The patch that this nanobody covered on its target, a four-helix bundle protein from Marinilabiliales, was mostly helical, with a short loop running through it. It mixed aromatic and aliphatic side chains with polar and charged ones. All structures and binding effects described here were computed, and none was measured.

Target sequence: MKNYPHSSFFDFESLELYKKSLDFTDFVYDLIIRFPKEERFELGSQLNRAATSISLNIAEGCGESIPLSLRYLRIVRGSIRECLASSTIAFRRNYIDEQSYIEARTSLTELSKLAAGYKKFLNRKLNK

Starting nanobody: QVQLQESGGGLVQAGGSLRLSCAASGNTFSINAMGWYRQAPGKEREFVAGILGDLIDYADSVKGRFTISRDNAKNTVYLQMNSLKPEDTAVYYCAAQLYTSPGKYWGQGTQVTVSS

In silico complex, binder last:
Amino acid sequence: MKNYPHSSFFDFESLELYKKSLDFTDFVYDLIIRFPKEERFELGSQLNRAATSISLNIAEGCGESIPLSLRYLRIVRGSIRECLASSTIAFRRNYIDEQSYIEARTSLTELSKLAAGYKKFLNRKLNK
Amino acid sequence: QVQLQESGGGLVQAGGSLRLSCAASGNTFSINAMGWYRQAPGKEREFVAGILGDLIDYADSVKGRFTISRDNAKNTVYLQMNSLKPEDTAVYYCAAQLYTSPGKYWGQGTQVTVSS
Repeated sequence: MKNYPHSSFFDFESLELYKKSLDFTDFVYDLIIRFPKEERFELGSQLNRAATSISLNIAEGCGESIPLSLRYLRIVRGSIRECLASSTIAFRRNYIDEQSYIEARTSLTELSKLAAGYKKFLNRKLNK
Repeated sequence: QVQLQESGGGLVQAGGSLRLSCAASGNTFSINAMGWYRQAPGKEREFVAGILGDLIDYADSVKGRFTISRDNAKNTVYLQMNSLKPEDTAVYYCAAQLYTSPGKYWGQGTQVTVSS
């Protein structure tokens, strides 16, 4: 195959940011089961979309030019913030308990730090 | 961007059945969730049934009577409505949410009228 650059394994799969983002999608899927049934397809659906978007945009951005990878990373950061906002709304409406909300915040904080670290890495490469 | 087209609405006597279809076109690979909502005159739009991954749920008012299903090859979601009641009279809307956008895409709606 000569038309599409291709490694022997998918390079984004080794990123800690990607692995943790997948764990977060599993957490969110289990969290939205606790929502009121109507909210699963409103606020729950929004939260699931945002969480999944983190993983998909990491994967899509990996292996692109550095400027394009940085654009995908901006989307990742926005999706992390959207997940926090949606989780906060769920907590304020009593759809999830405080412990689940703390777990969501802890995971999103870790993802945010990993995304920031990856951004710094890409910026150093861009400036060389 | 997806476009949703509902079909299958109509007039039916109480106790009867109808099957609604919602065909999705456009960027269907990005669909996160699909569902059915309904709006009776003078009332707010309400959730009826939805599919999100392997999760399927129904509003309590239709559970046991309505069944949502999908045909991925046709990018189509169905709502089988059995044991229809006059209270089910409404415009039924198909909705989809994409991974790429926080909003919902809506179909134009199909009228379901259940006479007693």

Residues are numbered sequentially along each chain, not by an antibody scheme. At the start, the binder's CDR2 and nearby framework lay over the target's Tyr29, Ile32, Lys37, Arg40 and loop residue Phe41, while CDR1 and CDR3 met the helix running from Ser45 to Leu56.

## Design 1: Asp57Glu

The binder's Asp57, in CDR2, rested against the target's Lys37, Arg40 and Phe41 and formed a salt bridge with Arg40. Changing it to glutamate left predicted binding about the same. The longer side chain kept the salt bridge, so the charge probably served equally well at either length. The starting design remained the current lead.

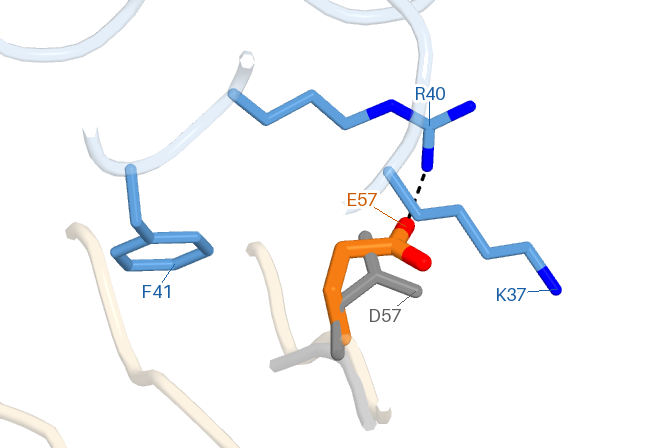
Asp57Glu beside the target's Lys37, Arg40 and Phe41, with the old side chain in gray, the new one in orange and target residues in blue. Each close-up shows one of several predicted models, with close polar atoms joined by dashes; the discussion ignores those that don't recur across predictions.

## Design 2: Asp57Glu and Ser101Ala

The same change was paired with Ser101Ala in CDR3, where the serine only grazed the target's Arg49. Again, no real shift in affinity was predicted, and neither change was kept. Glu57 preserved the aspartate's contacts and Ala101 stayed peripheral, while the binder's Leu55 traded the target's Tyr29, Ile32 and Ile33 for Arg40.

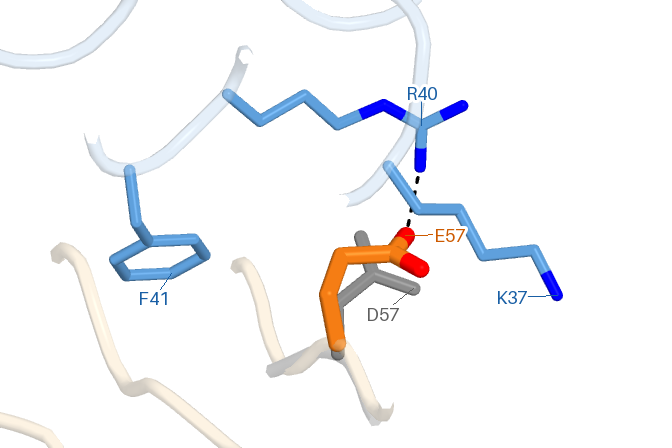
Asp57Glu with the target's Lys37, Arg40 and Phe41.

## Design 3: Gly50Tyr and Leu98Asp

The binder's Gly50, in CDR2, lay just within reach of the target's Phe41, and Leu98, in CDR3, brushed Arg49. Their replacement was computed to be highly unfavorable and was dropped. No reliable binding pose emerged. A tyrosine may not fit where glycine sat, or aspartate may have unsettled CDR3, but the effects could not be separated.

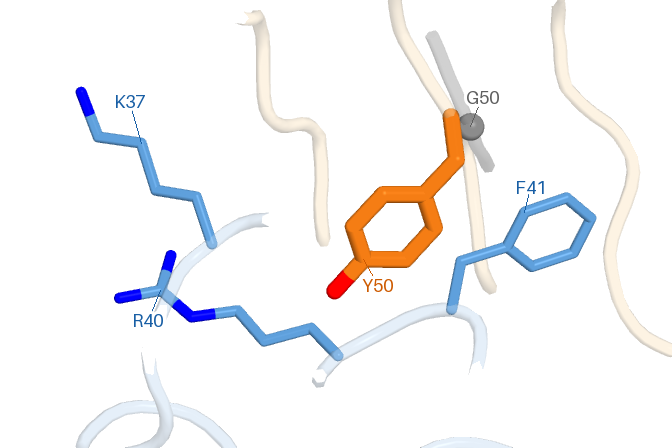
Gly50Tyr with the target's Lys37, Arg40 and Phe41.

## Design 4: Asn32Thr

In CDR1, Asn32 hydrogen-bonded to the target's Asn48 and the backbone of Ser45, and leaned on Arg49. With threonine there, predicted binding was stronger, and this became the current lead.

Thr32 gave up those contacts to sit against the target's Thr52, and the binder's Tyr99 gained contact with Ser53. The small, branched side chain may have let the loops settle better along the helix. Interface hydrogen bonds can be worth little, since they replace bonds to water.

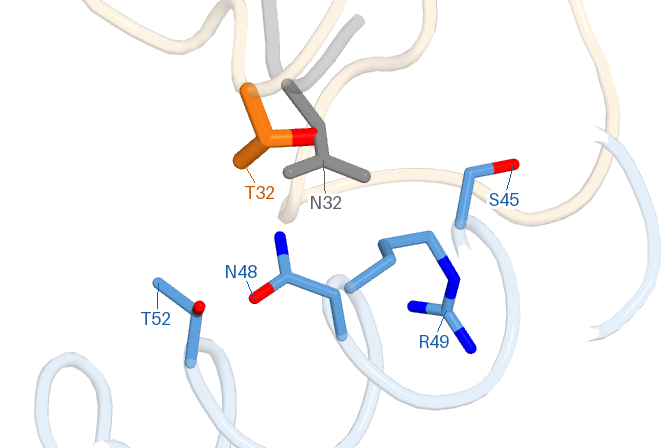
Asn32Thr with the target's Ser45, Asn48, Arg49 and Thr52.

## Design 5: Leu52Val and Ser101Ile

The binder's Leu52, in CDR2, nestled among the target's Tyr29, Ile32, Phe41, Ser45 and Asn48, whereas Ser101 hardly reached Arg49. Together, these changes were expected to reduce affinity sharply, and the current lead stood. The complex could not be modelled with confidence. Valine may have been too short for the pocket, though a bulkier residue at 101 could also have been responsible.

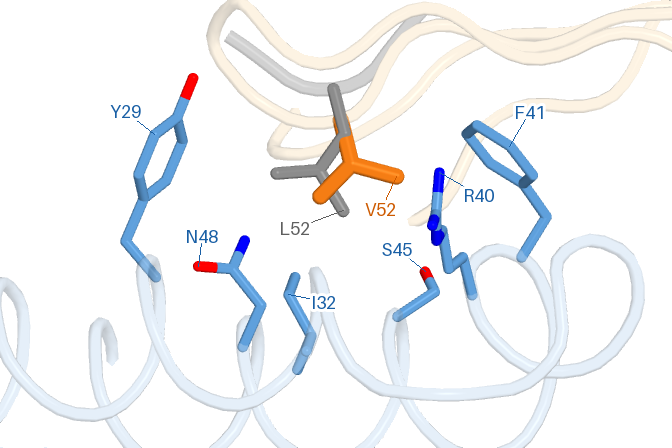
Leu52Val with the target's Tyr29, Ile32, Arg40, Phe41, Ser45 and Asn48.

## Design 6: Leu52Ile

Here the leucine in that pocket was swapped for its isomer alone. Predicted binding was essentially unchanged, so leucine stayed. Ile52 held on to the target's Phe41, Ser45 and Asn48 but lost Tyr29 and Ile32, suggesting that a hydrophobic group of this size near Phe41 mattered more than its exact shape.

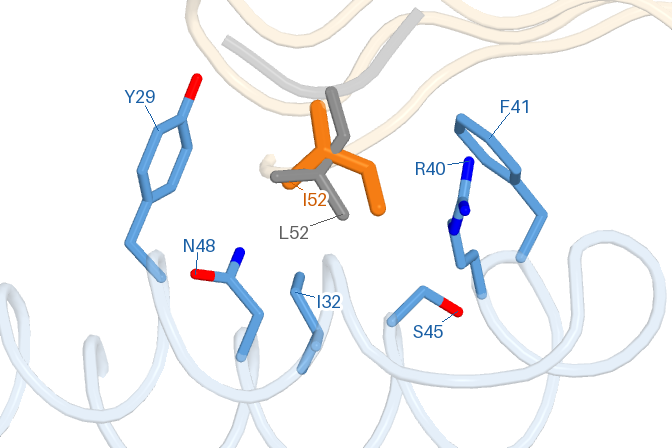
Leu52Ile with the target's Tyr29, Ile32, Arg40, Phe41, Ser45 and Asn48.

## Design 7: Asp54Leu

Asp54, in CDR2, hydrogen-bonded through its backbone to the target's Tyr29. Leucine was computed to be neutral and was not adopted. The same bond persisted, which likely explains how such different side chains could serve alike.

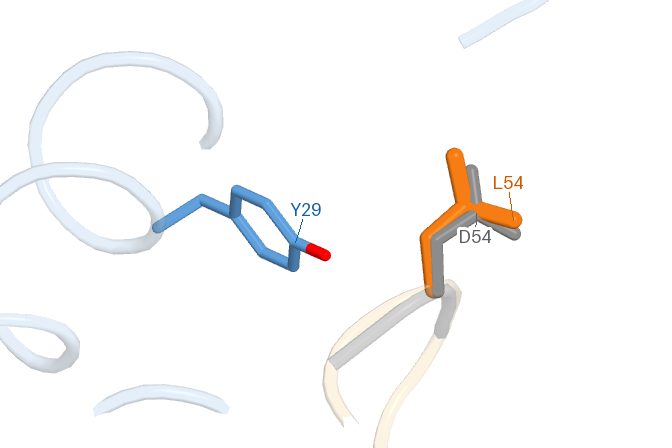
Asp54Leu with the target's Tyr29.

## Design 8: Tyr99Phe and Pro102Ala

In CDR3, Tyr99 lay along the target's Thr52, Ser53 and Leu56, hydrogen-bonded to Glu60, and bonded through its backbone to Arg49. Pro102 skimmed Gln46 and Arg49. Predicted binding was weaker with both replaced, and the pair was set aside.

Phe99 retained only Thr52 and Leu56, while Ala102 remained marginal. Losing the tyrosine hydroxyl could account for the missing Glu60 bond, but removing proline may also have loosened the loop.

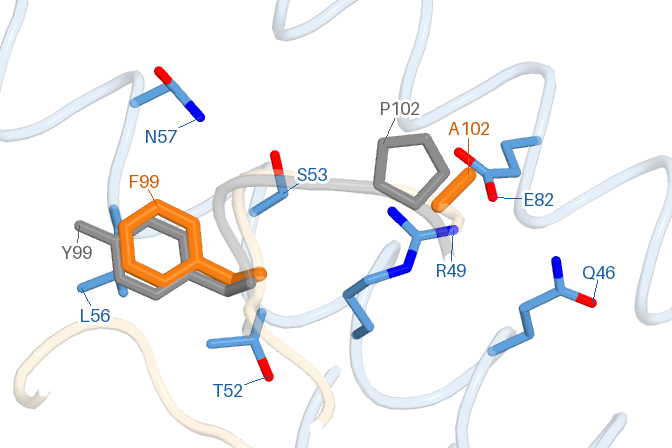
Tyr99Phe and Pro102Ala with the target's Gln46, Arg49, Thr52, Ser53, Leu56, Asn57 and Glu82.

## Design 9: Met34Trp and Ile51Tyr

The binder's Met34, in CDR1, and Ile51, in CDR2, had only glancing contact with the target's Phe41. Aromatic rings at both positions were expected to reduce affinity and were not kept. Neither engaged Phe41 more closely, and the binder's Leu52 lost touch with Tyr29. These positions usually face into a nanobody's core, so extra bulk may have displaced the loops.

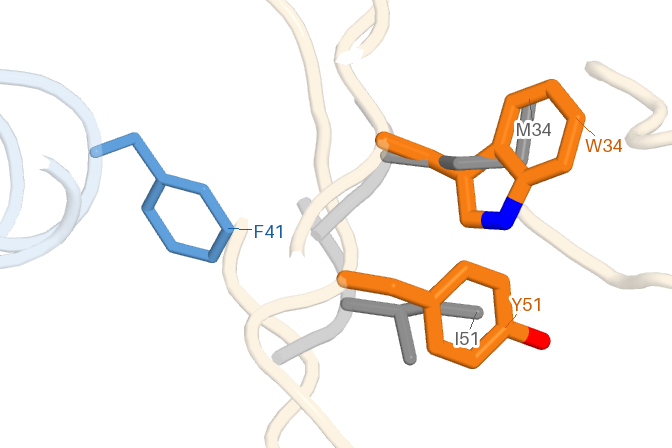
Met34Trp and Ile51Tyr with the target's Phe41.

## Design 10: Gly50Ala and Tyr99Met

This design added a methyl group to the binder's Gly50, near the target's Phe41, and replaced Tyr99, which spanned the helix from Arg49 to Glu60. Predicted binding was far weaker, leaving the current lead in place. No trustworthy pose was found. Position 50 may have had no room even for alanine, or flexible methionine may have stood in poorly for the ring.

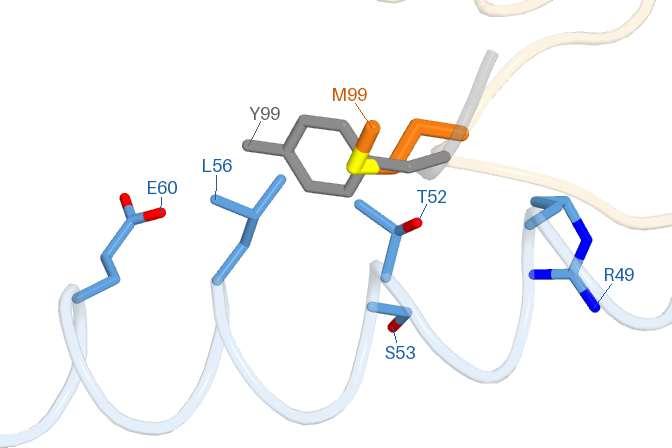
Tyr99Met with the target's Arg49, Thr52, Ser53, Leu56 and Glu60.

## Design 11: Tyr58Met and Leu98Phe

The binder's Tyr58, in CDR2, sat at the fringe of the target's Lys37, as Leu98 did with Arg49. The combination was computed to be unfavorable and was discarded. Met58 gained a backbone hydrogen bond to Lys37, Phe98 stayed peripheral, and the binder's Gln97 lost its bond to Gln46. That last loss also occurred harmlessly in design 6, so the contacts offered no clear explanation.

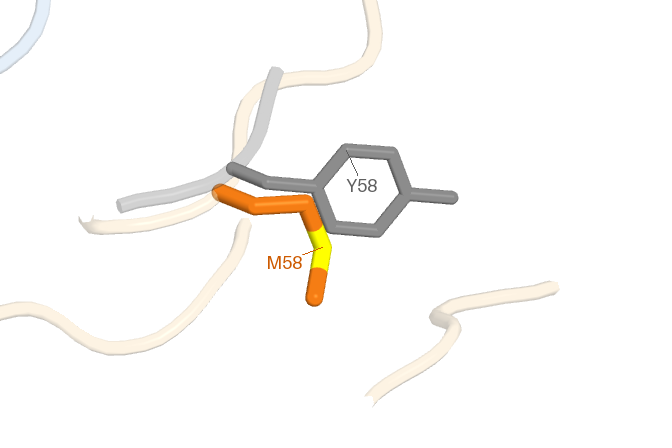
Tyr58Met, with no target residue close enough to be drawn.

## Design 12: Gln97Glu and Ser101Ala

In CDR3, Gln97 hydrogen-bonded to the target's Gln46 and rested on Arg49, which Ser101 only grazed. The two changes were expected to enhance affinity, and both entered the current lead.

Glu97 hydrogen-bonded to Ser45 as well as Gln46, while Ala101 stayed at the margin. The binder's Tyr99 and Gly103 gained backbone bonds to Ser53 and Gln46, respectively, and Pro102 settled onto Arg49. A carboxylate is a good hydrogen-bond acceptor and may have anchored the loop, but neither change was tested alone.

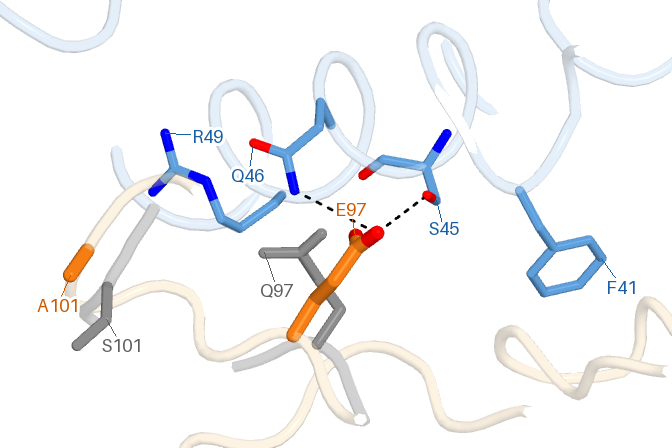
Gln97Glu and Ser101Ala with the target's Phe41, Ser45, Gln46 and Arg49.

## Design 13: Lys104Gly

Lys104, in CDR3, donated a hydrogen bond to the backbone of the target's Phe41. With glycine in its place, predicted binding was much weaker, so lysine was retained. The model gave no dependable pose. Glycine probably removed a tether to the target's loop, beside acidic Glu42, and may also have made CDR3 too flexible.

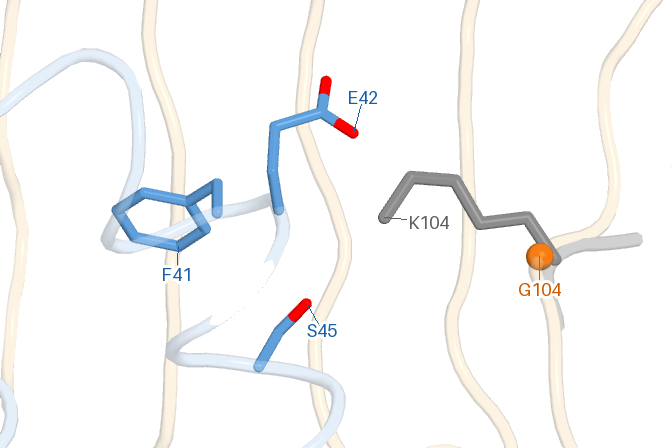
Lys104Gly with the target's Phe41, Glu42 and Ser45.

## Design 14: Asp57Glu and Leu98Ile

The binder's Asp57 was touching the target's Lys37 and Phe41 and forming its salt bridge with Arg40, while Leu98 still only brushed Arg49. Changing both was computed to be favorable, and this design became the current lead.

Glu57 kept those contacts and also lay against Arg40, whereas Ile98 made little contact. Because Asp57Glu had been neutral earlier, the gain may have come from isoleucine shaping CDR3, from glutamate fitting the updated binder better, or from both.

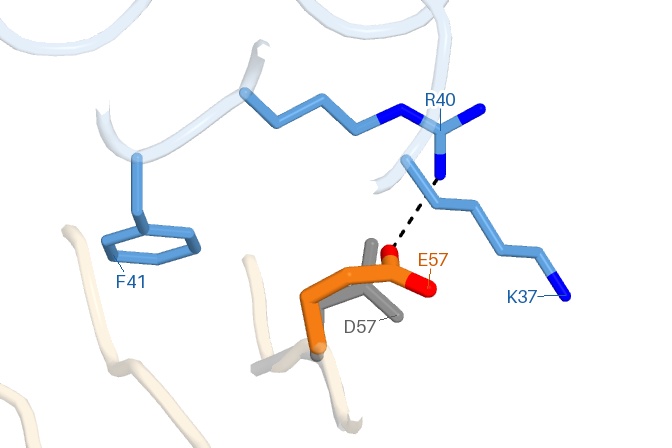
Asp57Glu with the target's Lys37, Arg40 and Phe41.

## Design 15: Ile51Tyr

The binder's Ile51, still at the edge of the target's Phe41, was now changed on its own. Predicted binding was weaker, and isoleucine stayed. Tyr51 came no closer to engaging Phe41, and the binder's Leu55 lost contact with that ring. As in design 9, bulk here may have distorted CDR2.

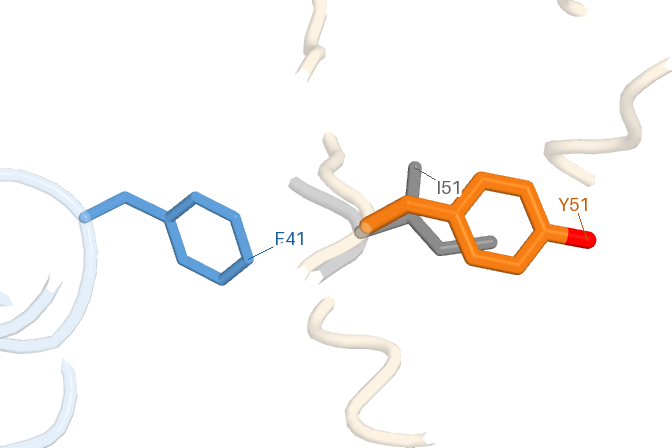
Ile51Tyr with the target's Phe41.

## The final design and what the target wants

Design 14 was the best overall, carrying Asn32Thr, Asp57Glu, Gln97Glu, Leu98Ile and Ser101Ala. Its interface was modelled with confidence, and its predicted binding was far stronger than that of the starting nanobody.

Final nanobody: QVQLQESGGGLVQAGGSLRLSCAASGNTFSITAMGWYRQAPGKEREFVAGILGDLIEYADSVKGRFTISRDNAKNTVYLQMNSLKPEDTAVYYCAAEIYTAPGKYWGQGTQVTVSS

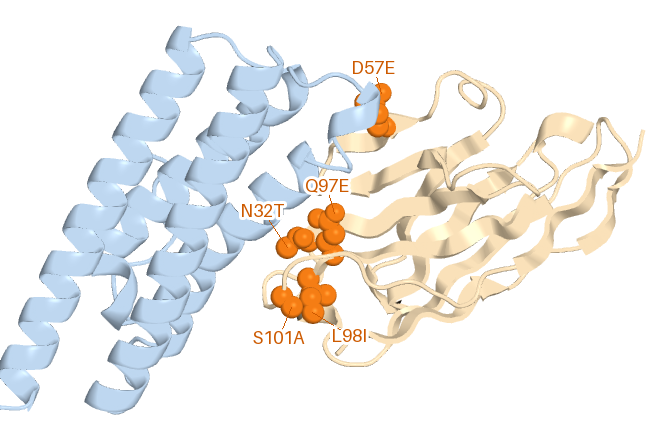
The whole final complex, with the target in pale blue, the binder in pale orange and side chains that differ from the start as orange spheres.

The predictions favored a binder built around the target's Phe41. The binder's Phe47, Leu52, Leu55 and Glu57 surrounded its side chain, while Tyr37 and Lys104 hydrogen-bonded to its backbone. Position 52 suited leucine or isoleucine, position 57 an acid facing Arg40, and position 104 its lysine. Position 54, which bonded through its backbone, accepted leucine as readily as aspartate.

Along the target's helix, the predictions favored a small threonine at binder position 32 against Thr52, and tyrosine at 99 against Ser53 and Leu56. Glutamate at 97, bonding to Ser45, was favored in company with Ala101, as was Ile98 with Glu57.

They argued most directly against glycine at 104 and tyrosine at 51. Enlarging Gly50, shortening Leu52 and replacing Tyr99 also looked risky, although each was tried only alongside another change.